# Editing a nanobody against biotin carboxyl carrier protein

We begin with a nanobody that lays its CDR3 along a strand of its target, backbone to backbone, while CDR1, CDR2 and part of the framework cover a neighbouring surface rich in methionine. The target is the biotin carboxyl carrier protein of bacterial acetyl-CoA carboxylase.

Target sequence: MGTFYAASAPDAAPFVQVGDHVKKGQTVCLMEAMKMMNEVQAPCDCVIEEILQEDGALVSFGEPLLRYREG

Starting nanobody: QVQLQESGGGLVQAGGSLRLSCAASGTVSNIQLAGWYRQAPGKEREFVAAINRGGSTNYADSVKGRFTISRDNAKNTVYLQMNSLKPEDTAVYYCAVLGTDTGEGVIADYWGQGTQVTVSS

Here is the predicted structure of the unmutated complex.
């Protein structure tokens, strides 16, 4: 369980939008969880298909953050 | 569906040691953050330890110096070494990870079903 952030700051542009091509290692969101702030990175070169949480949302375990398609 | 499998729990005398393991299923990869929580009977689940992608760790004060979290990225496995165990460490220990289900193309938080640790006097 933690807090999802779509951008680095409240007034900053989102890290990604649906349809974006991202490279492996590119930051796609932040998660504040387990008393740590964590950059969540793309696992591969991929296209963002869905962003399943809103900025500032509290996310329960098992709830997805993003969906992607490799390529 | 992502599955986390905890193991290594059991009954141990005070002062003893146990090592917990948490293995992610074959479709889970790229563990971004992993950690352990525990829940004793009649108490709320509490944070125990965490380790991130870069190897930075965080521990609850009650376990600092006695417990060590580690990870083996090649095996997609997270460990909790518990030394100098006390009766108050008795609880169900839950593994939690933020990672990727490559079979579904999803990044999410996951957690396991727990493993019992019982420390006797």
């Amino acid at each position: 369980m933690g807090t999802f952030y779509a951008a680095s700051a409240p007034d900053a542009a989102p890290f990604v939008q649906v349809g974006d091509h991202v490279k492996k290692g590119q930051t796609v969101c932040l998660m504040e969880a387990m008393k740590m702030m964590n950059e969540v990175q793309a696992p591969c070169d991929c296209v963002i298909e869905e962003i399943l949480q809103e900025d500032g949302a509290l996310v329960s375990f098992g709830e997805p953050l993003l969906r992607y398609r490799e390529g | 569906q992502v599955q986390l499998q905890e193991s290594g729990g059991g009954l141990v005398q005070a002062g003893g040691s146990l090592r917990l393991s948490c293995a992610a299923s074959g479709t889970v990869s790229n563990i971004q953050l992993a950690g352990w929580y525990r829940q004793a009977p009649g108490k709320e689940r509490e944070f125990v330890a965490a380790i991130n992608r870069g190897g930075s760790t965080n521990y609850a004060d009650s376990v600092k110096g006695r417990f060590t979290i580690s990870r083996d990225n090649a095996k997609n496995t997270v460990y909790l070494q518990m030394n100098s165990l006390k009766p108050e460490d008795t609880a169900v220990y839950y593994c939690a990870v933020l990672g990727t289900d490559t079979g579904e193309g999803v990044i999410a938080d996951y957690w396991g079903q727990g493993t019992q640790v019982t420390v006797s006097s």

Numbering runs sequentially along each chain and follows no antibody scheme. All the structures and binding effects we discuss are computed predictions, and none comes from an experiment.

In CDR3, binder G105, I107 and D109 form backbone hydrogen bonds with target Y68, L65 and L66, and G62, respectively. Target M34 lies among binder L33, Y37, F47 and A50, while target F61 meets binder Y37, A96, D109 and W111. Each step edits the best design so far, which we call the reference, and is judged against it.

## Step 1: S56I, G99A and T102R

Together, S56I, G99A and T102R are predicted to be beneficial. In CDR3, T102 only grazes target Y68, whereas the long, positive arginine forms a salt bridge with target E70. Binder position 56, in CDR2, stays at the fringe of target M36, and position 99, in CDR3, has no lasting contact either way. Binder N52 loses target M36, and binder V106 loses target P64.

The salt bridge is a plausible explanation, but we cannot separate the edits. All three carry forward into the new reference.

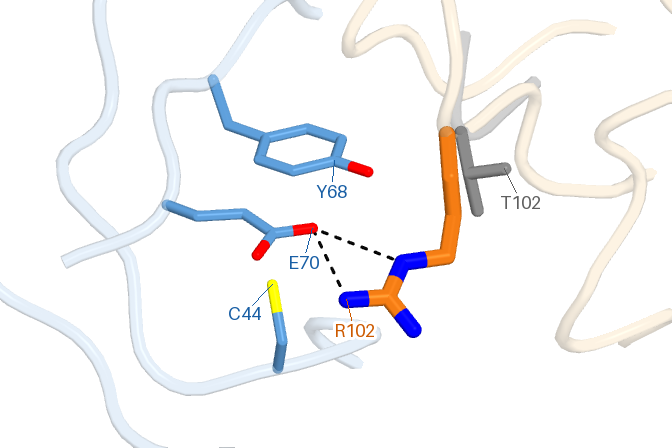
T102R with target C44, Y68 and E70, showing the old side chain in gray, the new one in orange and the target residues in blue. Dashes in these pictures mark polar contacts in a single prediction; some don't hold up in repeat predictions, and the text doesn't count them.

## Step 2: I107Y

I107Y, in CDR3, is predicted to be deleterious. Isoleucine rests against target V40 and L66. Tyrosine keeps those contacts and the backbone hydrogen bonds, and adds target V28, P43, L65 and Y68, while binder A108 loses target P64. Touching more of the target need not mean fitting it better, and the ring may be too bulky here. We keep I107.

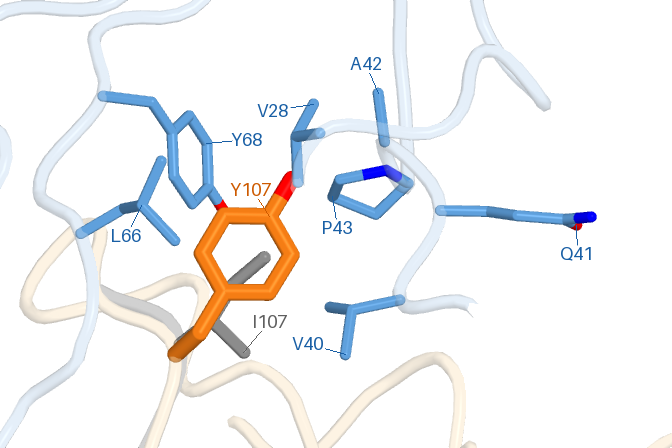
I107Y among target residues including V28, V40, P43, L66 and Y68.

## Step 3: D109I

Further along CDR3, D109I is predicted to be beneficial. In the reference, aspartate lies against target F61, and its original backbone hydrogen bond to target G62 is absent. Isoleucine keeps F61, reaches target M31 and restores that bond. The binder's N52 and V106 also recover their lost contacts, though its N58 and A108 give up others.

Burying a charge beside an aromatic ring and a methionine is costly, so a nonpolar side chain probably suits this patch better. I109 joins the reference.

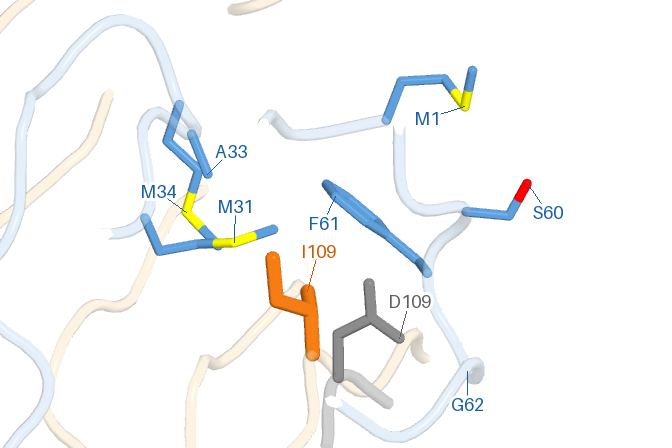
D109I with nearby target residues, including M31, F61 and G62.

## Step 4: G35V

For G35V, in CDR1, the predicted effect is strongly deleterious. Glycine scarcely reaches target M34. Valine contacts both target M1 and M34, but binder L33 loses target A33 and M34, and binder F47 loses target K35. New hydrogen bonds from CDR2 do not make up the difference. The added side chain seems to take space that target M34 needs, so G35 stays.

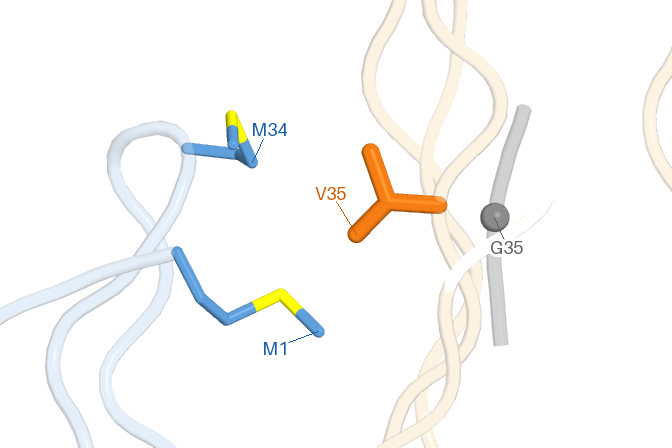
G35V beside target M1 and M34.

## Step 5: V106L

V106L is predicted to be neutral. At this CDR3 position, valine and leucine both lean on target P64 and R67, and the extra carbon finds no new partner. The reference is unchanged.

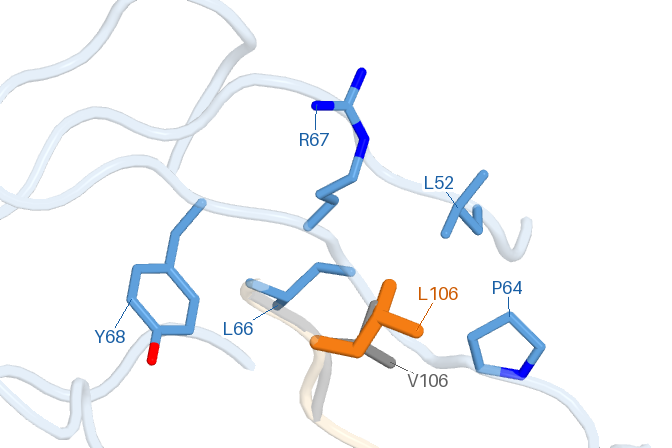
V106L with target L52, P64, L66, R67 and Y68.

## Step 6: N30Y, Q32R and L33N

Combining N30Y, Q32R and L33N in CDR1 is predicted to be strongly deleterious. Binder Y30 loses the contact asparagine makes with target P43. Binder R32 keeps target V40 and the hydrogen bond to the backbone of target Q41, but neither it nor binder R53 now nestles against Q41. Binder L33 spans target A33, M34 and N38, whereas asparagine retains only N38, adding a hydrogen bond to it.

Losing nonpolar cover over target M34 may matter, though any of the edits could contribute. None is kept.

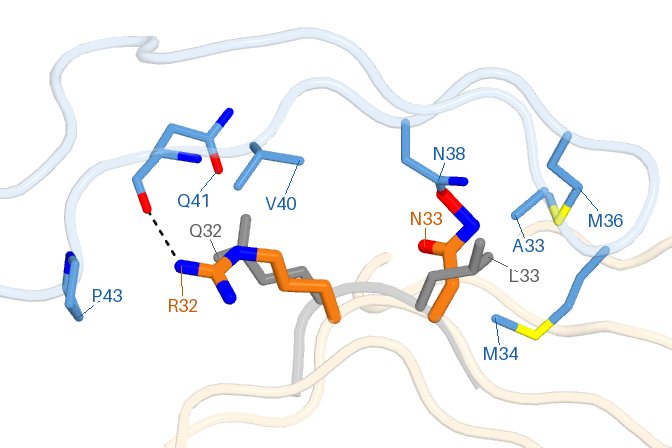
L33N and Q32R with target residues including A33, M34, N38, V40 and Q41.

## Step 7: G105D

Back in CDR3, the prediction for G105D is neutral. Glycine pairs with target Y68 through the backbone. Aspartate preserves this, settles against Y68 and adds a hydrogen bond to it. Perhaps the cost of taking water from the carboxylate cancels the gain. We stay with glycine.

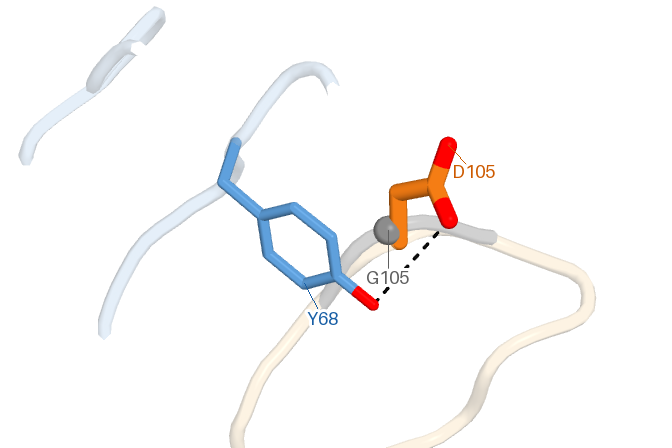
G105D next to target Y68.

## Step 8: A96Y

A96Y, at the base of CDR3, is predicted to be deleterious. Alanine touches target F61. Tyrosine touches target M34 as well, but binder Y37 loses its own contact with F61. The large ring may crowd a site that its neighbours already fill, and the reference keeps A96.

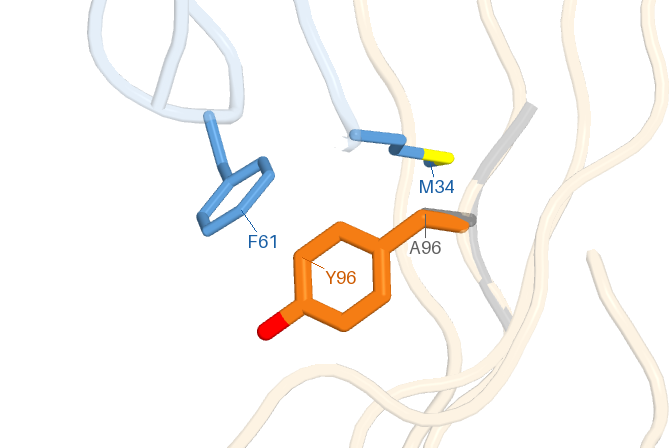
A96Y with target M34 and F61.

## Step 9: G35P

G35P is predicted to be strongly deleterious. Proline repeats the pattern of valine: it presses on target M1 and M34, while binder L33 and F47 lose the same contacts. Proline also restricts the backbone, but the shared pattern suggests that this spot simply lacks room for either side chain. Glycine remains.

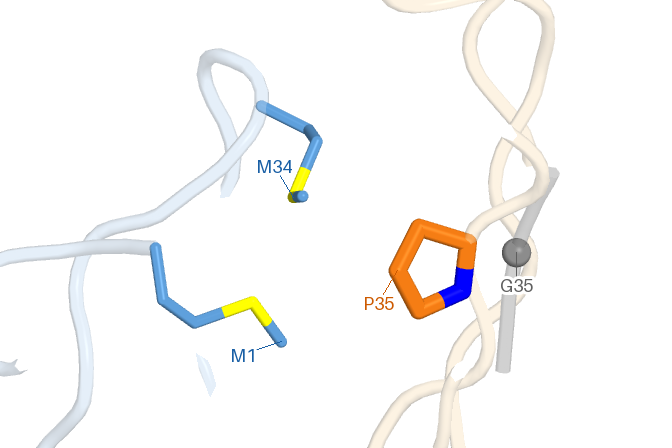
G35P alongside target M1 and M34.

## Step 10: I109M

Returning to CDR3, we find that I109M is predicted to be beneficial. Methionine keeps the contacts isoleucine has with target M31, F61 and G62, and extends to target M1. Binder A96 gains target M34, while binder Y37 loses target F61. A longer, flexible nonpolar chain probably follows this methionine-rich surface better than a branched one. This design becomes the reference.

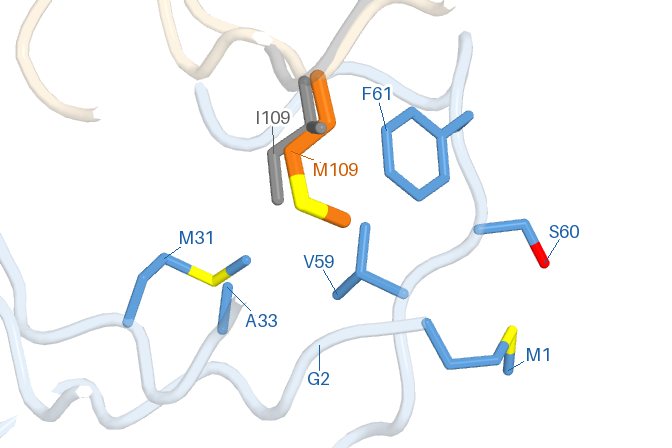
I109M among target residues including M1, M31, V59 and F61.

## Step 11: N52H, I107L and Y110W

As a group, N52H, I107L and Y110W are predicted to be deleterious. In CDR2, histidine meets target M36 as asparagine does. In CDR3, leucine keeps the contacts of isoleucine and also lies against target L65, while tryptophan, like tyrosine, only skims target F61. Binder M109 loses target M1.

These small shifts do not clearly explain the result or single out an edit. We carry none forward.

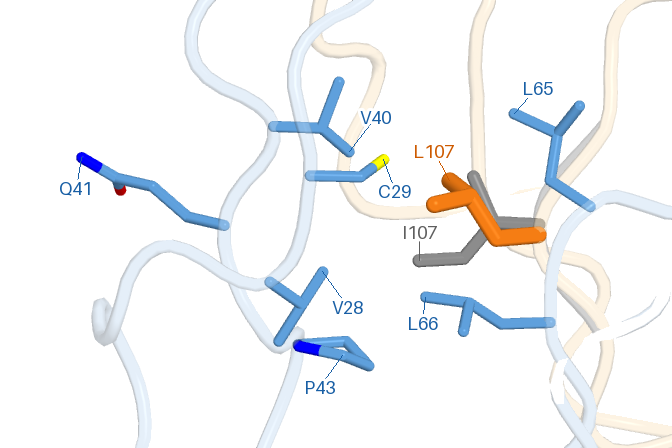
I107L with target residues including V40, L65 and L66.

## Step 12: I56V

I56V, in CDR2, is predicted to be neutral. In the current reference, isoleucine sits against target M36, and the shorter valine does too, so the extra carbon appears dispensable. I56 stays.

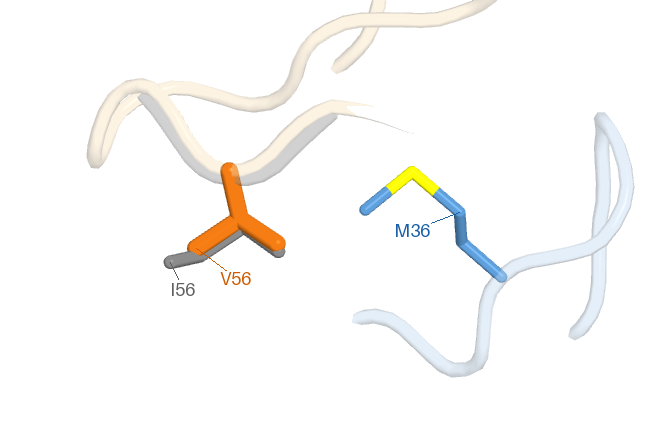
I56V beside target M36.

## Step 13: L98P

With L98P, the prediction is strongly deleterious. Leucine in this part of CDR3 contacts target M31, while proline has no steady partner. Other losses follow: binder N30 leaves target P43, binder A96 leaves target M34, and binder E104 loses its backbone hydrogen bond to target R67. Proline probably both removes a useful nonpolar contact and reshapes the loop. We retain L98.

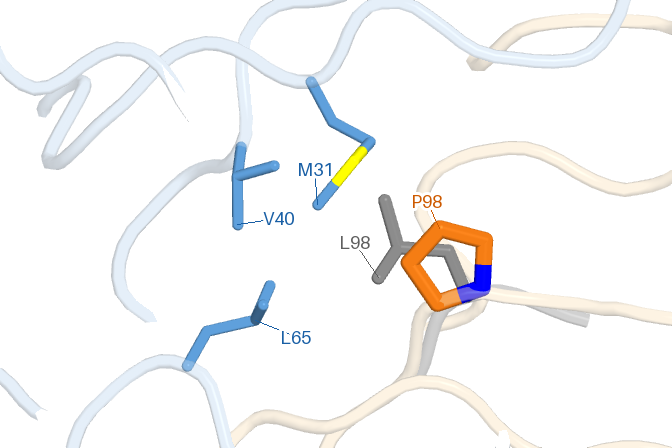
L98P with target M31, V40 and L65.

## Step 14: L33N, R53Q and V97M

The combination of L33N, R53Q and V97M, spread across the CDRs, is predicted to be strongly deleterious. Binder N33 still touches target M34 and N38, and hydrogen bonds to N38 and the backbone of target A33, but lacks the snug contact leucine has with A33. Binder R53 lies along target Q41 and hydrogen bonds to it, whereas glutamine hardly reaches it. Binder position 97 remains marginal to target M34.

Both designs containing L33N fare badly, which casts suspicion on that edit without isolating it. The reference stands.

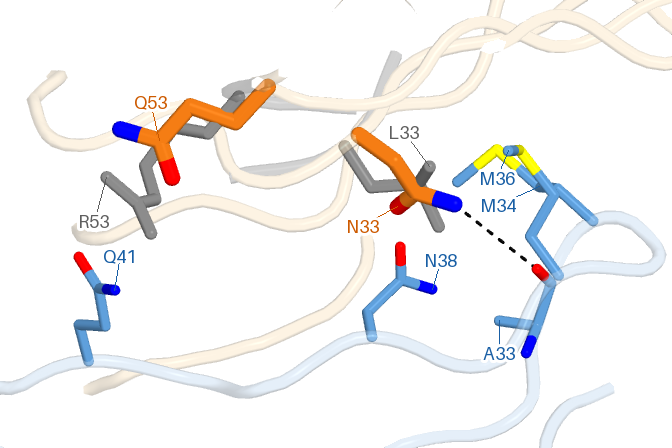
L33N and R53Q with target A33, M34, M36, N38 and Q41.

## Step 15: A96G

A96G is predicted to be deleterious. The alanine methyl group touches target M34 and F61, and glycine leaves both almost out of reach. Binder M109 also trades target M1 for target A33. Since tyrosine is unfavorable too, this looks like a small space best filled by a small side chain. Alanine is kept.

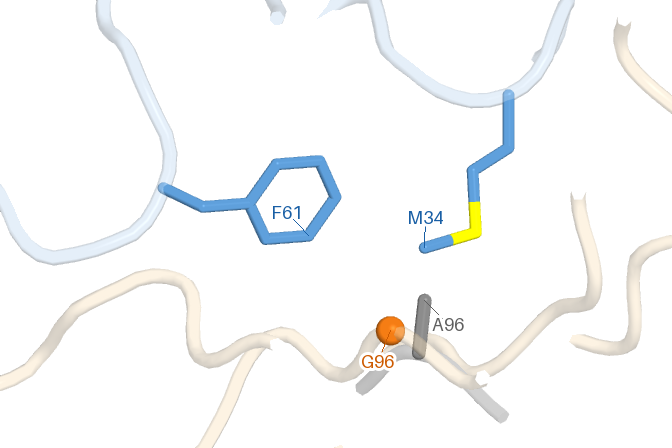
A96G beside target M34 and F61.

## Step 16: Y110S

At the end of CDR3, Y110S is predicted to be neutral. Tyrosine and serine each only brush target F61, so the ring seems to add little to the interface. The reference keeps Y110.

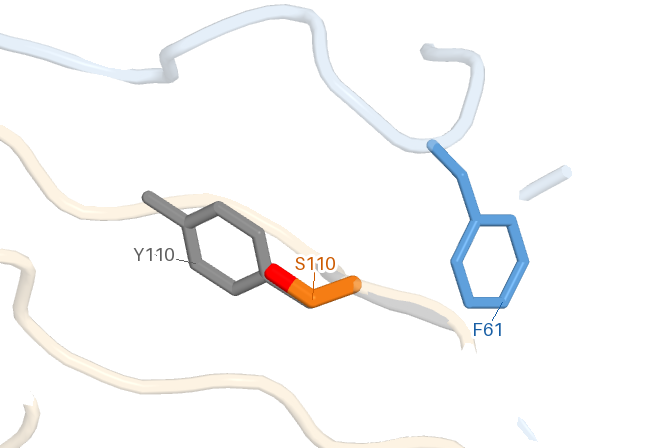
Y110S near target F61.

## The design with S56I, G99A, T102R and D109M

The best design overall is the reference from step 10. It is predicted to be a large improvement on the start, and its interface is modelled with confidence.

Final nanobody: QVQLQESGGGLVQAGGSLRLSCAASGTVSNIQLAGWYRQAPGKEREFVAAINRGGITNYADSVKGRFTISRDNAKNTVYLQMNSLKPEDTAVYYCAVLATDRGEGVIAMYWGQGTQVTVSS

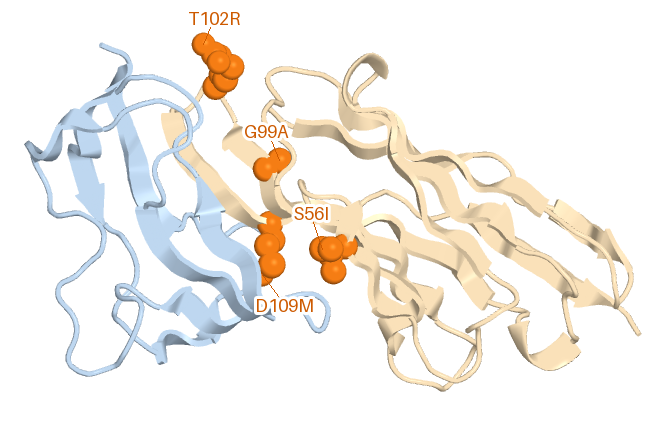
The whole final complex, with the target in pale blue, the binder in pale orange and the side chains from S56I, G99A, T102R and D109M as orange spheres.

## What this target wants from a binder

The predictions favor a CDR3 whose backbone pairs with target G62, L65, L66 and Y68, supported by well-fitted nonpolar side chains: isoleucine at binder position 107 and leucine at 98. The clearest gains come at binder position 109, facing target M1, M31 and F61, where isoleucine improves on aspartate and methionine improves on isoleucine.

Around target M34 and F61, they favor glycine at binder position 35 and alanine at 96, within the framework's aromatic Y37, F47 and W111. Binder L33, R53 near target Q41, and R102 near target E70 also belong to the favored design, though their evidence comes only from combined edits. Binder positions 56, 105, 106 and 110 tolerate the single edits tried, with no predicted gain.

What the predictions disfavor is added bulk at binder position 35, tyrosine at 96 or 107, glycine at 96, proline at 98, and probably asparagine at 33. On this surface, an extra contact appears to be worth little unless the side chain fits the space available.